# Reading a nanobody interface on a Tctex1 domain, one mutant at a time

The surface this nanobody covers has three parts: a polar helical face, a neighboring loop with two acidic residues, and a stretch of strand bearing two phenylalanines. It belongs to Tctex1 domain-containing protein 1 from Trachymyrmex zeteki.

Target sequence, possibly a single domain: MEPQNPFKIDLVDKIVKSVMNNRLDEIAYDDAEATKLCGDIAAEIRRRVKKLNFDRHKIIVTVTIIEKASQSVETTLGFLWDSERDKYSVFSFEGRTFHAQCSVFGVYYE

Starting nanobody: QVQLVESGGGLVQAEGSLRLSCLVSGDVDDAYNMGWYRQAPGKQREFVARINDEGTPKYADSVRGRFTISKDNSKKTLYLQMGSLQPEDTAVYYCRLRYNKEYWGQGTQVTVSS

The predicted pose of the binder on its target:
Amino acid sequence: MEPQNPFKIDLVDKIVKSVMNNRLDEIAYDDAEATKLCGDIAAEIRRRVKKLNFDRHKIIVTVTIIEKASQSVETTLGFLWDSERDKYSVFSFEGRTFHAQCSVFGVYYE
Amino acid sequence: QVQLVESGGGLVQAEGSLRLSCLVSGDVDDAYNMGWYRQAPGKQREFVARINDEGTPKYADSVRGRFTISKDNSKKTLYLQMGSLQPEDTAVYYCRLRYNKEYWGQGTQVTVSS
């Protein structure tokens, strides 16, 4: 059964970019505040995506903040999923003292 | 590749006006924030104005009421309307784009003579 309002990547992309750019611009990495900041960003993104009322999709939001400390980080996503129905949005943000990434997954259920 | 090109700078007398433009080229969508910064000789670069992706502006106190920031997404252009210019406004003005990272233009000179 096809959803009447499926996960629309372009709408989710705009939400993620807006929240990330507005919350993370001009801040410095702070390890004491990083967990709360990730949580606040994820919560705001979840709230805005919920208002889009995507039909038959579970929404998962992850937010990662990594201090720049002369290291490399590689992240790979592996799925076994329905590529016609399961979608995701990923946005990477580079600040002056940190990197951040947000992923939003729309996982279809029947 | 994202590029920013400023224009509209020049020499103007005190109390005059100028309109700066910043053309965004490259592969970006509309979900970016933009702003203007300036740097006078011997001073650190300072914030002037910014506008977020939803069109909400913010201004430095020193320019509030005299400058207006706006952008036209269809033309991928950021504007700064500068009125009531004073010699203290003399600086190189830089366009900044906040997207996946920050991008800077090369700057345009504004000189206000008394």
């Amino acid at each position: 059964m096809e959803p009447q309002n499926p996960f629309k990547i372009d709408l989710v992309d705009k939400i993620v970019k807006s929240v990330m750019n507005n919350r993370l611009d001009e801040i410095a990495y702070d390890d004491a505040e990083a967990t709360k900041l990730c949580g606040d960003i994820a919560a705001e993104i979840r709230r805005r995506v919920k208002k889009l009322n995507f039909d038959r999709h579970k929404i998962i939001v992850t937010v990662t903040i990594i201090e720049k400390a002369s290291q490399s980080v590689e992240t790979t996503l592996g799925f076994l999923w329905d590529s016609e129905r399961d979608k995701y949005s990923v946005f990477s943000f580079e600040g002056r003292t940190f990197h951040a990434q947000c992923s939003v997954f729309g996982v279809y259920y029947e | 590749q994202v590029q920013l090109v400023e224009s509209g700078g020049g020499l103007v007398q005190a109390e005059g006006s100028l309109r700066l433009s910043c053309l965004v080229s490259g592969d970006v969508d509309d979900a970016y924030n933009m702003g203007w910064y300036r740097q006078a000789p011997g001073k650190q670069r300072e914030f002037v104005a910014r506008i977020n992706d939803e069109g909400t502006p913010k201004y430095a106190d020193s320019v509030r009421g005299r400058f207006t920031i706006s952008k036209d997404n269809s033309k991928k252009t950021l504007y700064l309307q500068m009125g009531s210019l004073q010699p203290e406004d003399t600086a190189v003005y830089y366009c900044r784009l906040r997207y996946n990272k920050e991008y800077w233009g090369q700057g345009t000179q504004v000189t206000v003579s008394s």

All structures and binding outcomes here are computational predictions, and none has been measured. Each mutant is built on the best design so far, the template, and compared with it. Substitutions are always in the nanobody, and numbering runs sequentially along each chain, without an antibody scheme.

## 1. What do Asn33Asp, Asp53Gly and Tyr99Gln do together?

Asn33 (CDR1), Asp53 (CDR2) and Tyr99 (CDR3) hydrogen-bond to the target's Asn22, Ser18 and Lys17, respectively. The calculation strongly disfavors this mutant and finds no reliable pose. Disturbing all three loops' hold on the helix is probably too much.

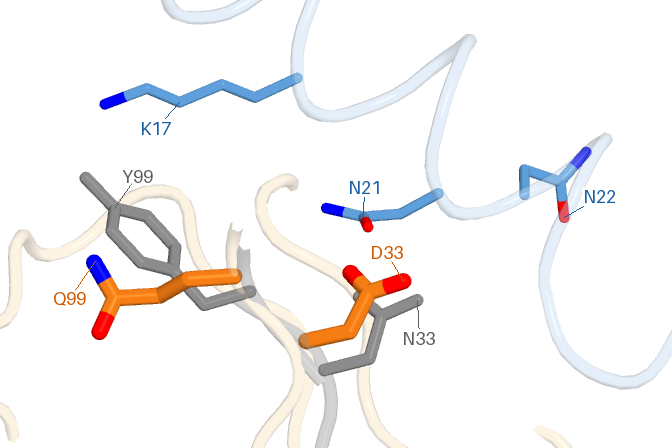
Tyr99Gln and Asn33Asp near target Lys17, Asn21 and Asn22, with old side chains gray, new ones orange and target residues blue. Only one of the repeated predictions is pictured each time, with dashes for its possible hydrogen bonds; the text follows the consensus of the predictions, so the two can differ.

## 2. How do Asp53Tyr and Lys101Arg fare?

Asp53 bonds to target Ser18, while Lys101 in CDR3 grazes target Glu94. The modelled interface is about as good as before, and the template stays. Tyr53 only brushes the helix, but Glu54 now bonds to target Ser18 and Asp30 pairs with target Lys14, perhaps compensating.

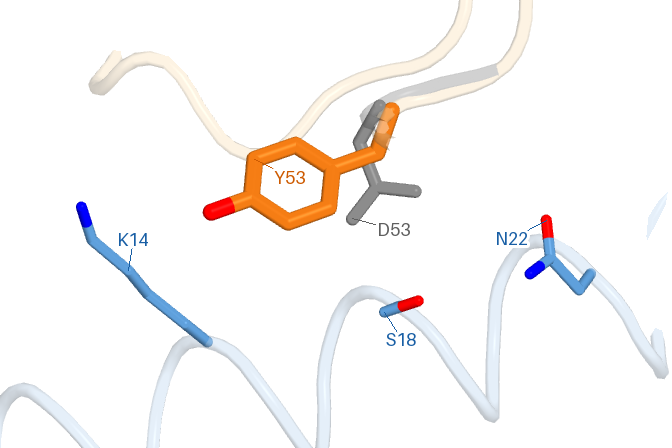
Asp53Tyr beside target Lys14, Ser18 and Asn22.

## 3. What follows from Ala31Leu and Arg98Ala?

Ala31 in CDR1 rests against target Lys17. Arg98 in CDR3 lies along the target's Asn21, Asp25 and Phe93 and bonds to its Glu94 backbone. The modelled interface improves, making this the new template.

Leu31 has no lasting contact, and Ala98 keeps only target Asp25. Their neighbors rearrange: Tyr32 and the Tyr99 backbone reach target Asn21, and Asn33 switches from target Asn22 to Asp25, though Glu54 loses its salt bridge to target Arg48. Removing a long side chain may let the loops settle differently, but either substitution could be responsible.

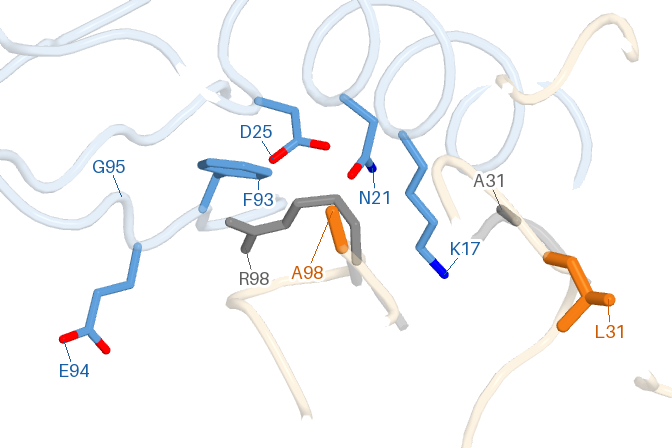
Arg98Ala and Ala31Leu with target Lys17, Asn21, Asp25, Phe93 and Glu94.

## 4. What about Tyr32Thr with Asn100Phe?

Tyr32 covers target Lys17, Ser18 and Asn21. Asn100 touches target Phe91 and makes a backbone-to-backbone hydrogen bond with target Glu94. The modelled interface deteriorates sharply, with no dependable placement. Threonine may cover too little helix, or phenylalanine may crowd the strand.

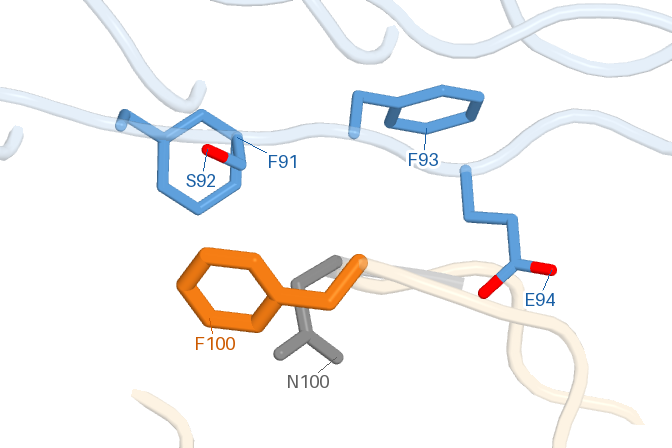
Asn100Phe, laid onto the template's pose, beside target Phe91 through Glu94.

## 5. Where do Lys58Asn, Tyr99Ser and Lys101Val lead?

Lys58 in CDR2 has no regular partner, Tyr99 leans on and bonds to target Lys17, and Lys101 meets target Glu94. This combination is heavily disfavored by the calculation, and its pose is uncertain. Losing the ring that lies against the lysine is a plausible cause.

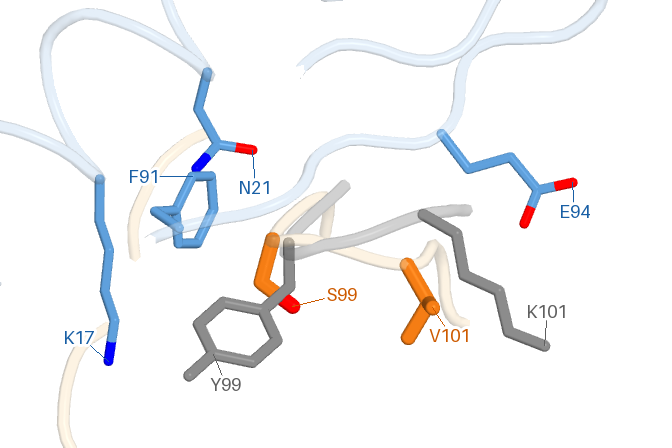
Tyr99Ser and Lys101Val with target Lys17, Asn21, Phe91 and Glu94.

## 6. How does Arg96His combine with Asn100Phe?

The nanobody's Arg96, in CDR3, forms a salt bridge with target Asp25, despite lying near the target's own Arg96. Asn100 adjoins the target's strand. The prediction is far worse, without a trustworthy pose. Mostly neutral histidine probably forfeits the bridge, although Phe100 is again a suspect.

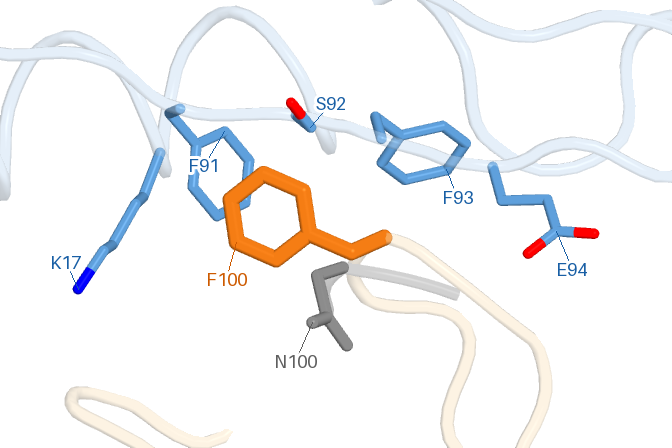
Asn100Phe, placed on the template's pose, near target Lys17 and Phe91 through Glu94.

## 7. What happens with Tyr32His and Arg96Tyr?

Tyr32 spans three residues of the target's helix, and Arg96 pairs with target Asp25. The modelled interface deteriorates greatly. His32 retains only target Lys17, Tyr96 just skims target Asp25 and Glu26, and Tyr99 no longer rests on that lysine. New hydrogen bonds from Asn33 and Glu102 apparently cannot offset the lost coverage and charge pairing.

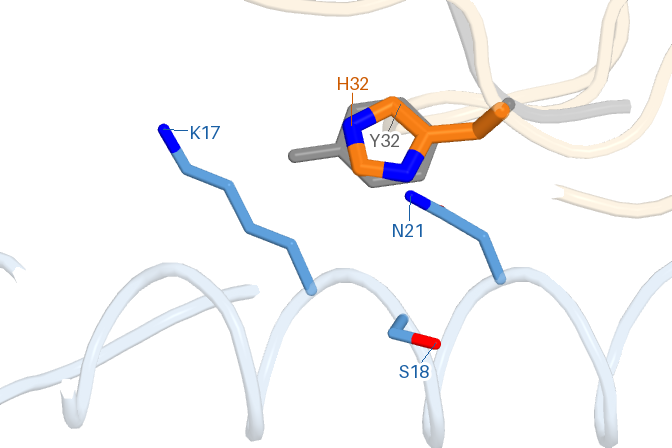
Tyr32His against target Lys17, Ser18 and Asn21.

## 8. What comes of Asn33Ser, Arg96Tyr and Glu102Val?

Asn33 bonds to the target's Asn21 backbone and Asp25. Arg96 bridges to that aspartate too, and Glu102 in CDR3 to the target's Arg96. The calculation disfavors the trio by a wide margin. Ser33 and Tyr96 bond to target Asp25 and Val102 touches target Glu26, but both salt bridges vanish, and Tyr99 leaves target Lys17 and Asn21. Neutral contacts seem poor substitutes at this charged loop.

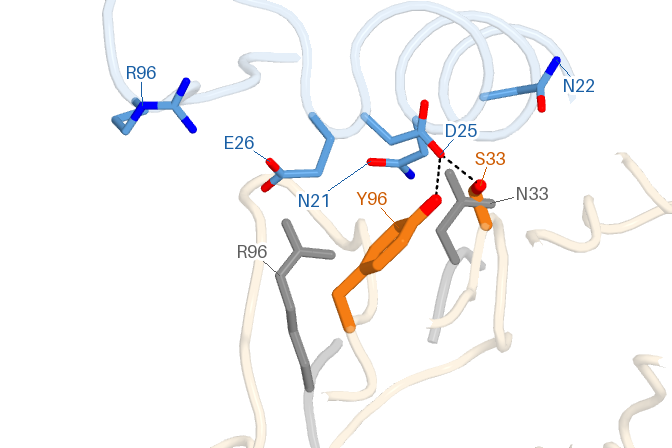
Arg96Tyr and Asn33Ser among target Asn21, Asn22, Asp25, Glu26 and Arg96.

## 9. How do Ala98Leu, Tyr99Ala and Lys101Val affect CDR3?

The original residues contact the target's Asp25, Lys17 and Glu94, respectively, with Tyr99 also bonding to target Asn21. The result is a steep predicted decline and no convincing complex. Alanine presumably cannot replace the tyrosine's reach, and leucine may sit poorly beside an aspartate.

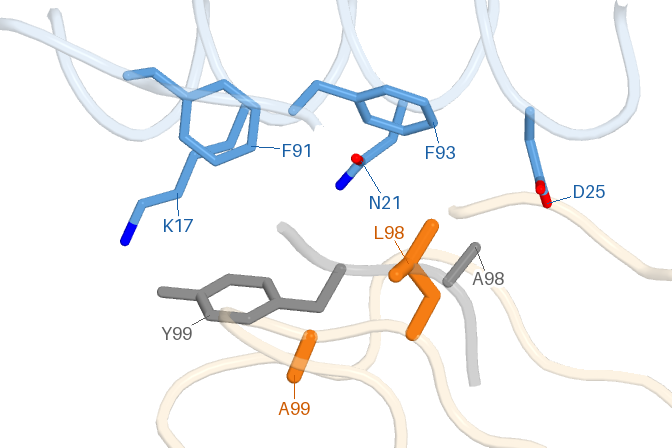
Tyr99Ala and Ala98Leu with target Lys17, Asn21, Asp25, Phe91 and Phe93.

## 10. What is the effect of Tyr32Ser, Tyr99Trp and Glu102Gln?

Both tyrosines contact target Lys17 and Asn21, while Glu102 pairs with target Arg96. The modelled interface suffers badly, and no pose is secure. Tryptophan preserves an aromatic ring, but the lost hydroxyl at 99, ring at 32 and charge at 102 could each matter.

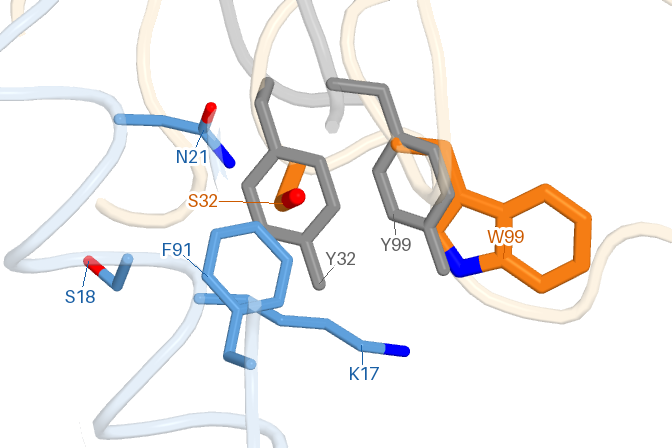
Tyr99Trp and Tyr32Ser near target Lys17, Ser18, Asn21 and Phe91.

## 11. What do Asn33Gln and Asp53Arg bring?

Asn33 bonds to target Asn21 and Asp25, and Asp53 to target Ser18 and Asn22. Strongly disfavored by the calculation, the mutant has no well-defined position. Longer side chains may overshoot these partners, and arginine brings positive charge toward a lysine-bearing helix.

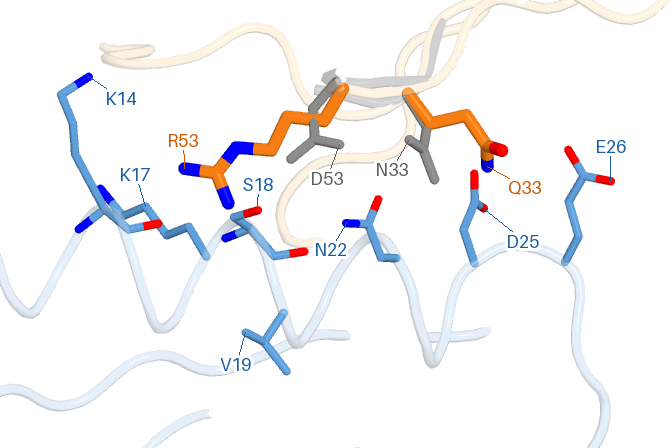
Asn33Gln and Asp53Arg, overlaid on the template's pose, near target Lys14, Ser18, Asn22 and Asp25.

## 12. How does the target receive Asp29Gln, Ala98His and Lys101Tyr?

Asp29 in CDR1 forms a salt bridge with target Lys17, Ala98 touches target Asp25, and Lys101 meets target Glu94. The modelled interface deteriorates severely. Gln29 loses contact, Tyr101 stays against the glutamate, and His98 engages the target's Asp25, Phe93 and Glu94 backbone, much as the starting arginine did. Lost charge pairing or renewed bulk at 98 may outweigh those additions.

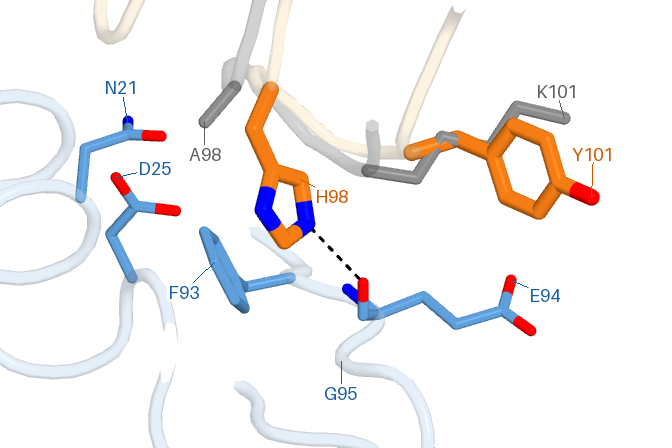
Ala98His and Lys101Tyr with target Asn21, Asp25, Phe93 and Glu94.

## 13. What do Val28Ile, Pro57Thr and Lys101Arg change?

Val28 in CDR1 and Pro57 in CDR2 make no sustained target contact, while Lys101 lies against target Glu94. The mutant is favored by the calculation and becomes the template.

Ile28 and Thr57 remain out of contact, and Arg101 only grazes the glutamate, so their own contacts do not explain the gain. Glu54 does regain its salt bridge with target Arg48, possibly because replacing proline lets CDR2 adjust.

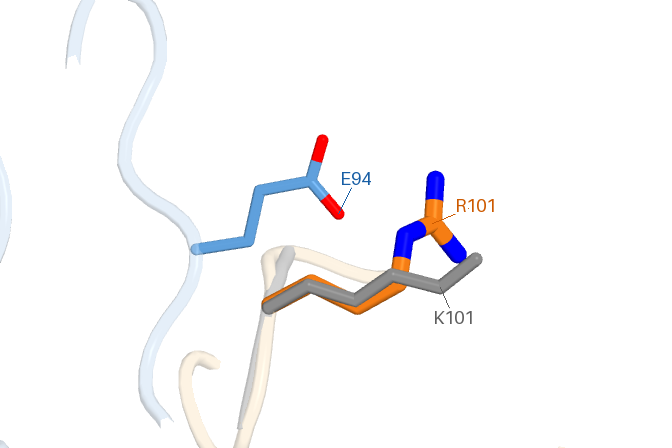
Lys101Arg beside target Glu94.

## 14. How does CDR1 take Asp29Trp, Tyr32Trp and Asn33Arg?

Asp29 pairs with target Lys17, Tyr32 covers that lysine and target Asn21, and Asn33 bonds to target Asp25. The prediction worsens dramatically and offers no credible pose. Three larger residues probably crowd the helix while sacrificing a salt bridge.

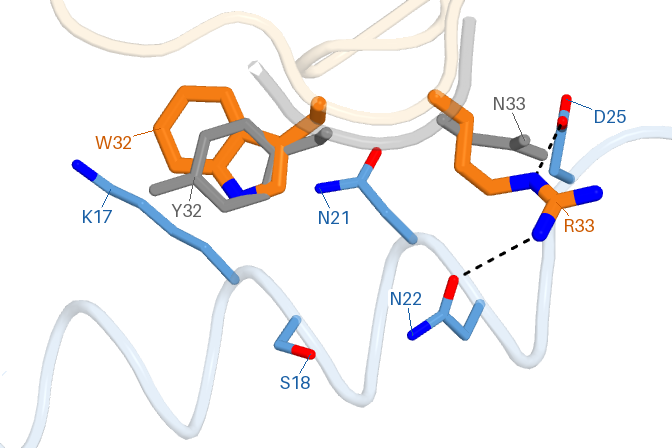
Tyr32Trp and Asn33Arg near target Lys17, Ser18, Asn21, Asn22 and Asp25.

## 15. How does CDR2 take Arg50Asn and Asn52Phe?

Arg50 forms a salt bridge with target Glu26, and Asn52 lightly touches target Asn22. The calculation disfavors the pair. Asn50 loses contact and Phe52 gains none, while Asp53's bond to target Asn22 and Glu54's bridge to target Arg48 disappear. The lost salt bridges are a likely explanation.

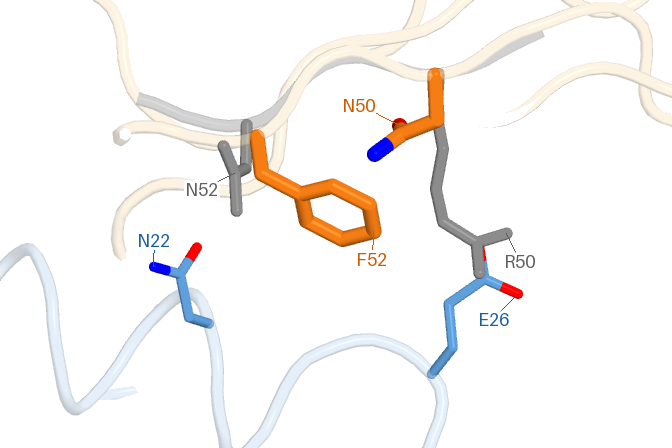
Asn52Phe and Arg50Asn with target Asn22 and Glu26.

## 16. What results from Asn33Thr, Ala98Lys and Arg101Lys?

Asn33 and Ala98 both meet target Asp25, and Arg101 brushes target Glu94. The modelled interface deteriorates markedly, leaving the pose unresolved. Lysine could complement the aspartate, but its length may be unwelcome at 98, and threonine may miss Asn33's hydrogen bond.

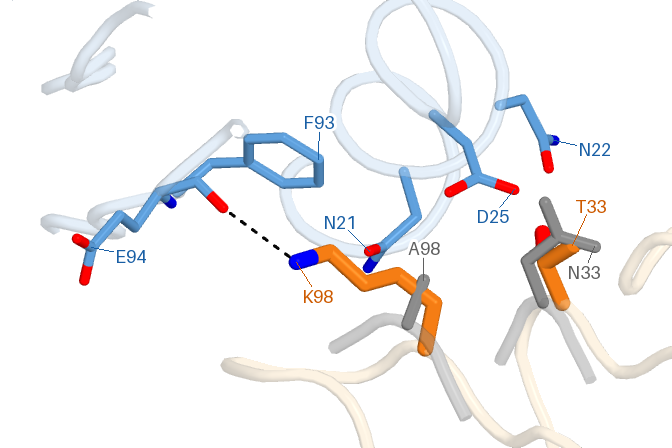
Ala98Lys and Asn33Thr near target Asn21, Asn22, Asp25, Phe93 and Glu94.

## 17. Where do Tyr32Val, Arg96Gly and Tyr99Val leave the complex?

Both tyrosines contact target Lys17 and Asn21, Tyr99 also reaches target Phe91, and Arg96 bridges to target Asp25 and Glu26. The calculation comes down heavily against this mutant and cannot place it reliably. Such small residues likely surrender both coverage and charge pairing.

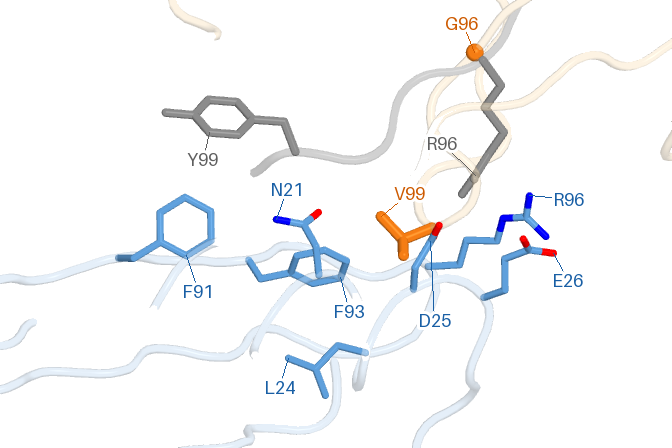
Tyr99Val and Arg96Gly, set on the template's pose, near target Asn21, Asp25, Glu26 and Phe91.

## 18. How do Tyr32Trp and Asn100Val play out?

Tyr32 lies on target Lys17 and Asn21, and Asn100 contacts target Phe91 and the Glu94 backbone. The modelled interface is much poorer. Val100 preserves both contacts, but Trp32 trades target Asn21 for Lys14 and Ser18. Tyr99 loses its hydrogen bonds and Ala98 leaves target Asp25, suggesting that one substitution or both displace CDR3.

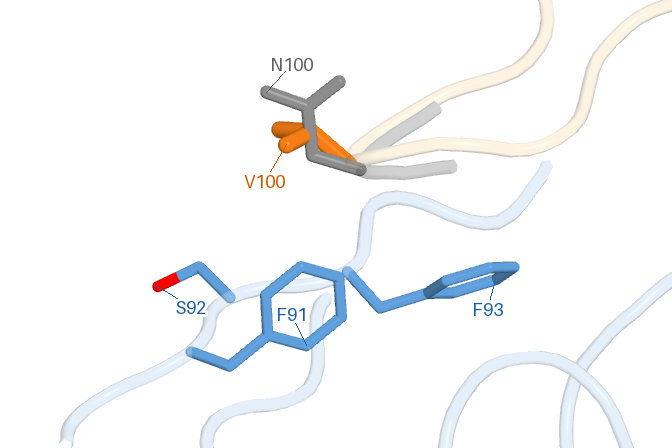
Asn100Val beside target Phe91, Ser92 and Phe93.

## 19. What about Tyr32Asp, Asp53Lys and Arg101Asn?

Tyr32 covers target Lys17 and Asn21, Asp53 bonds to target Ser18 and Asn22, and Arg101 skims target Glu94. The mutant is deeply disfavored by the calculation, with its placement in doubt. Aspartate probably cannot replace the ring's broad surface, and Lys53 may repel the helix's lysines.

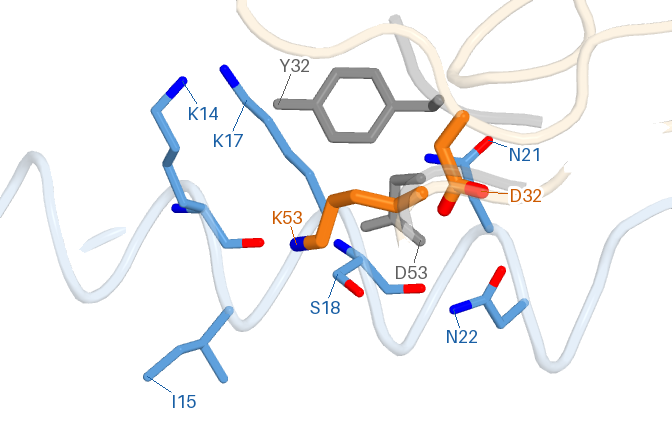
Tyr32Asp and Asp53Lys, superposed on the template's pose, near target Lys14, Lys17, Ser18, Asn21 and Asn22.

## The resulting design

Mutant 13 is the best overall, carrying Val28Ile, Ala31Leu, Pro57Thr, Arg98Ala and Lys101Arg. The calculation strongly favors it over the start, with moderate confidence in the interface.

Its sequence: QVQLVESGGGLVQAEGSLRLSCLVSGDIDDLYNMGWYRQAPGKQREFVARINDEGTTKYADSVRGRFTISKDNSKKTLYLQMGSLQPEDTAVYYCRLAYNREYWGQGTQVTVSS

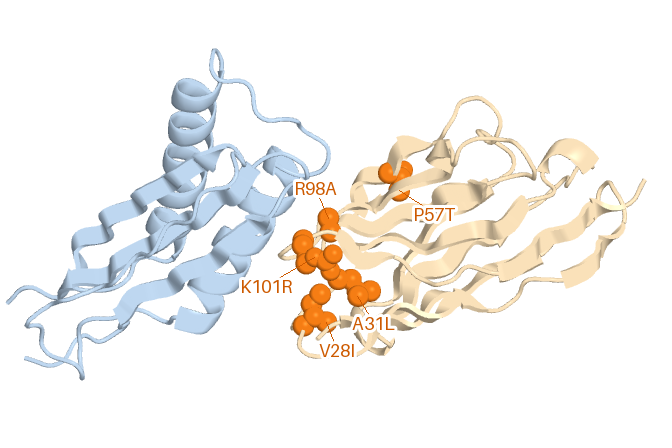
The final complex, with target pale blue, nanobody pale orange and side chains differing from the start as orange spheres.

## What this target wants

Because substitutions came in groups, single-position preferences are inferences. Along the target's helix, the predictions favor tyrosines at nanobody positions 32 and 99, covering target Lys17 and Asn21. They also favor acids at 29, 30 and 54, paired with target Lys17, Lys14 and Arg48. Asp53 bonds to target Ser18 and Asn22, although one mutant tolerates tyrosine there.

At the target's loop, they favor nanobody Arg50 and Arg96 facing the acids, Asn33 and framework Tyr37 bonding to target Asp25 and Glu26, and Glu102 opposite target Arg96. Toward the strand, they favor a small residue at 98 and asparagine at 100, whose backbone bonds to target Glu94.

The predictions argue against replacing either helix-covering tyrosine, even with another aromatic, and against breaking salt bridges, putting positive charge at 53 or restoring bulk at 98. Extra contacts at a substituted position do not by themselves bring a better predicted interface.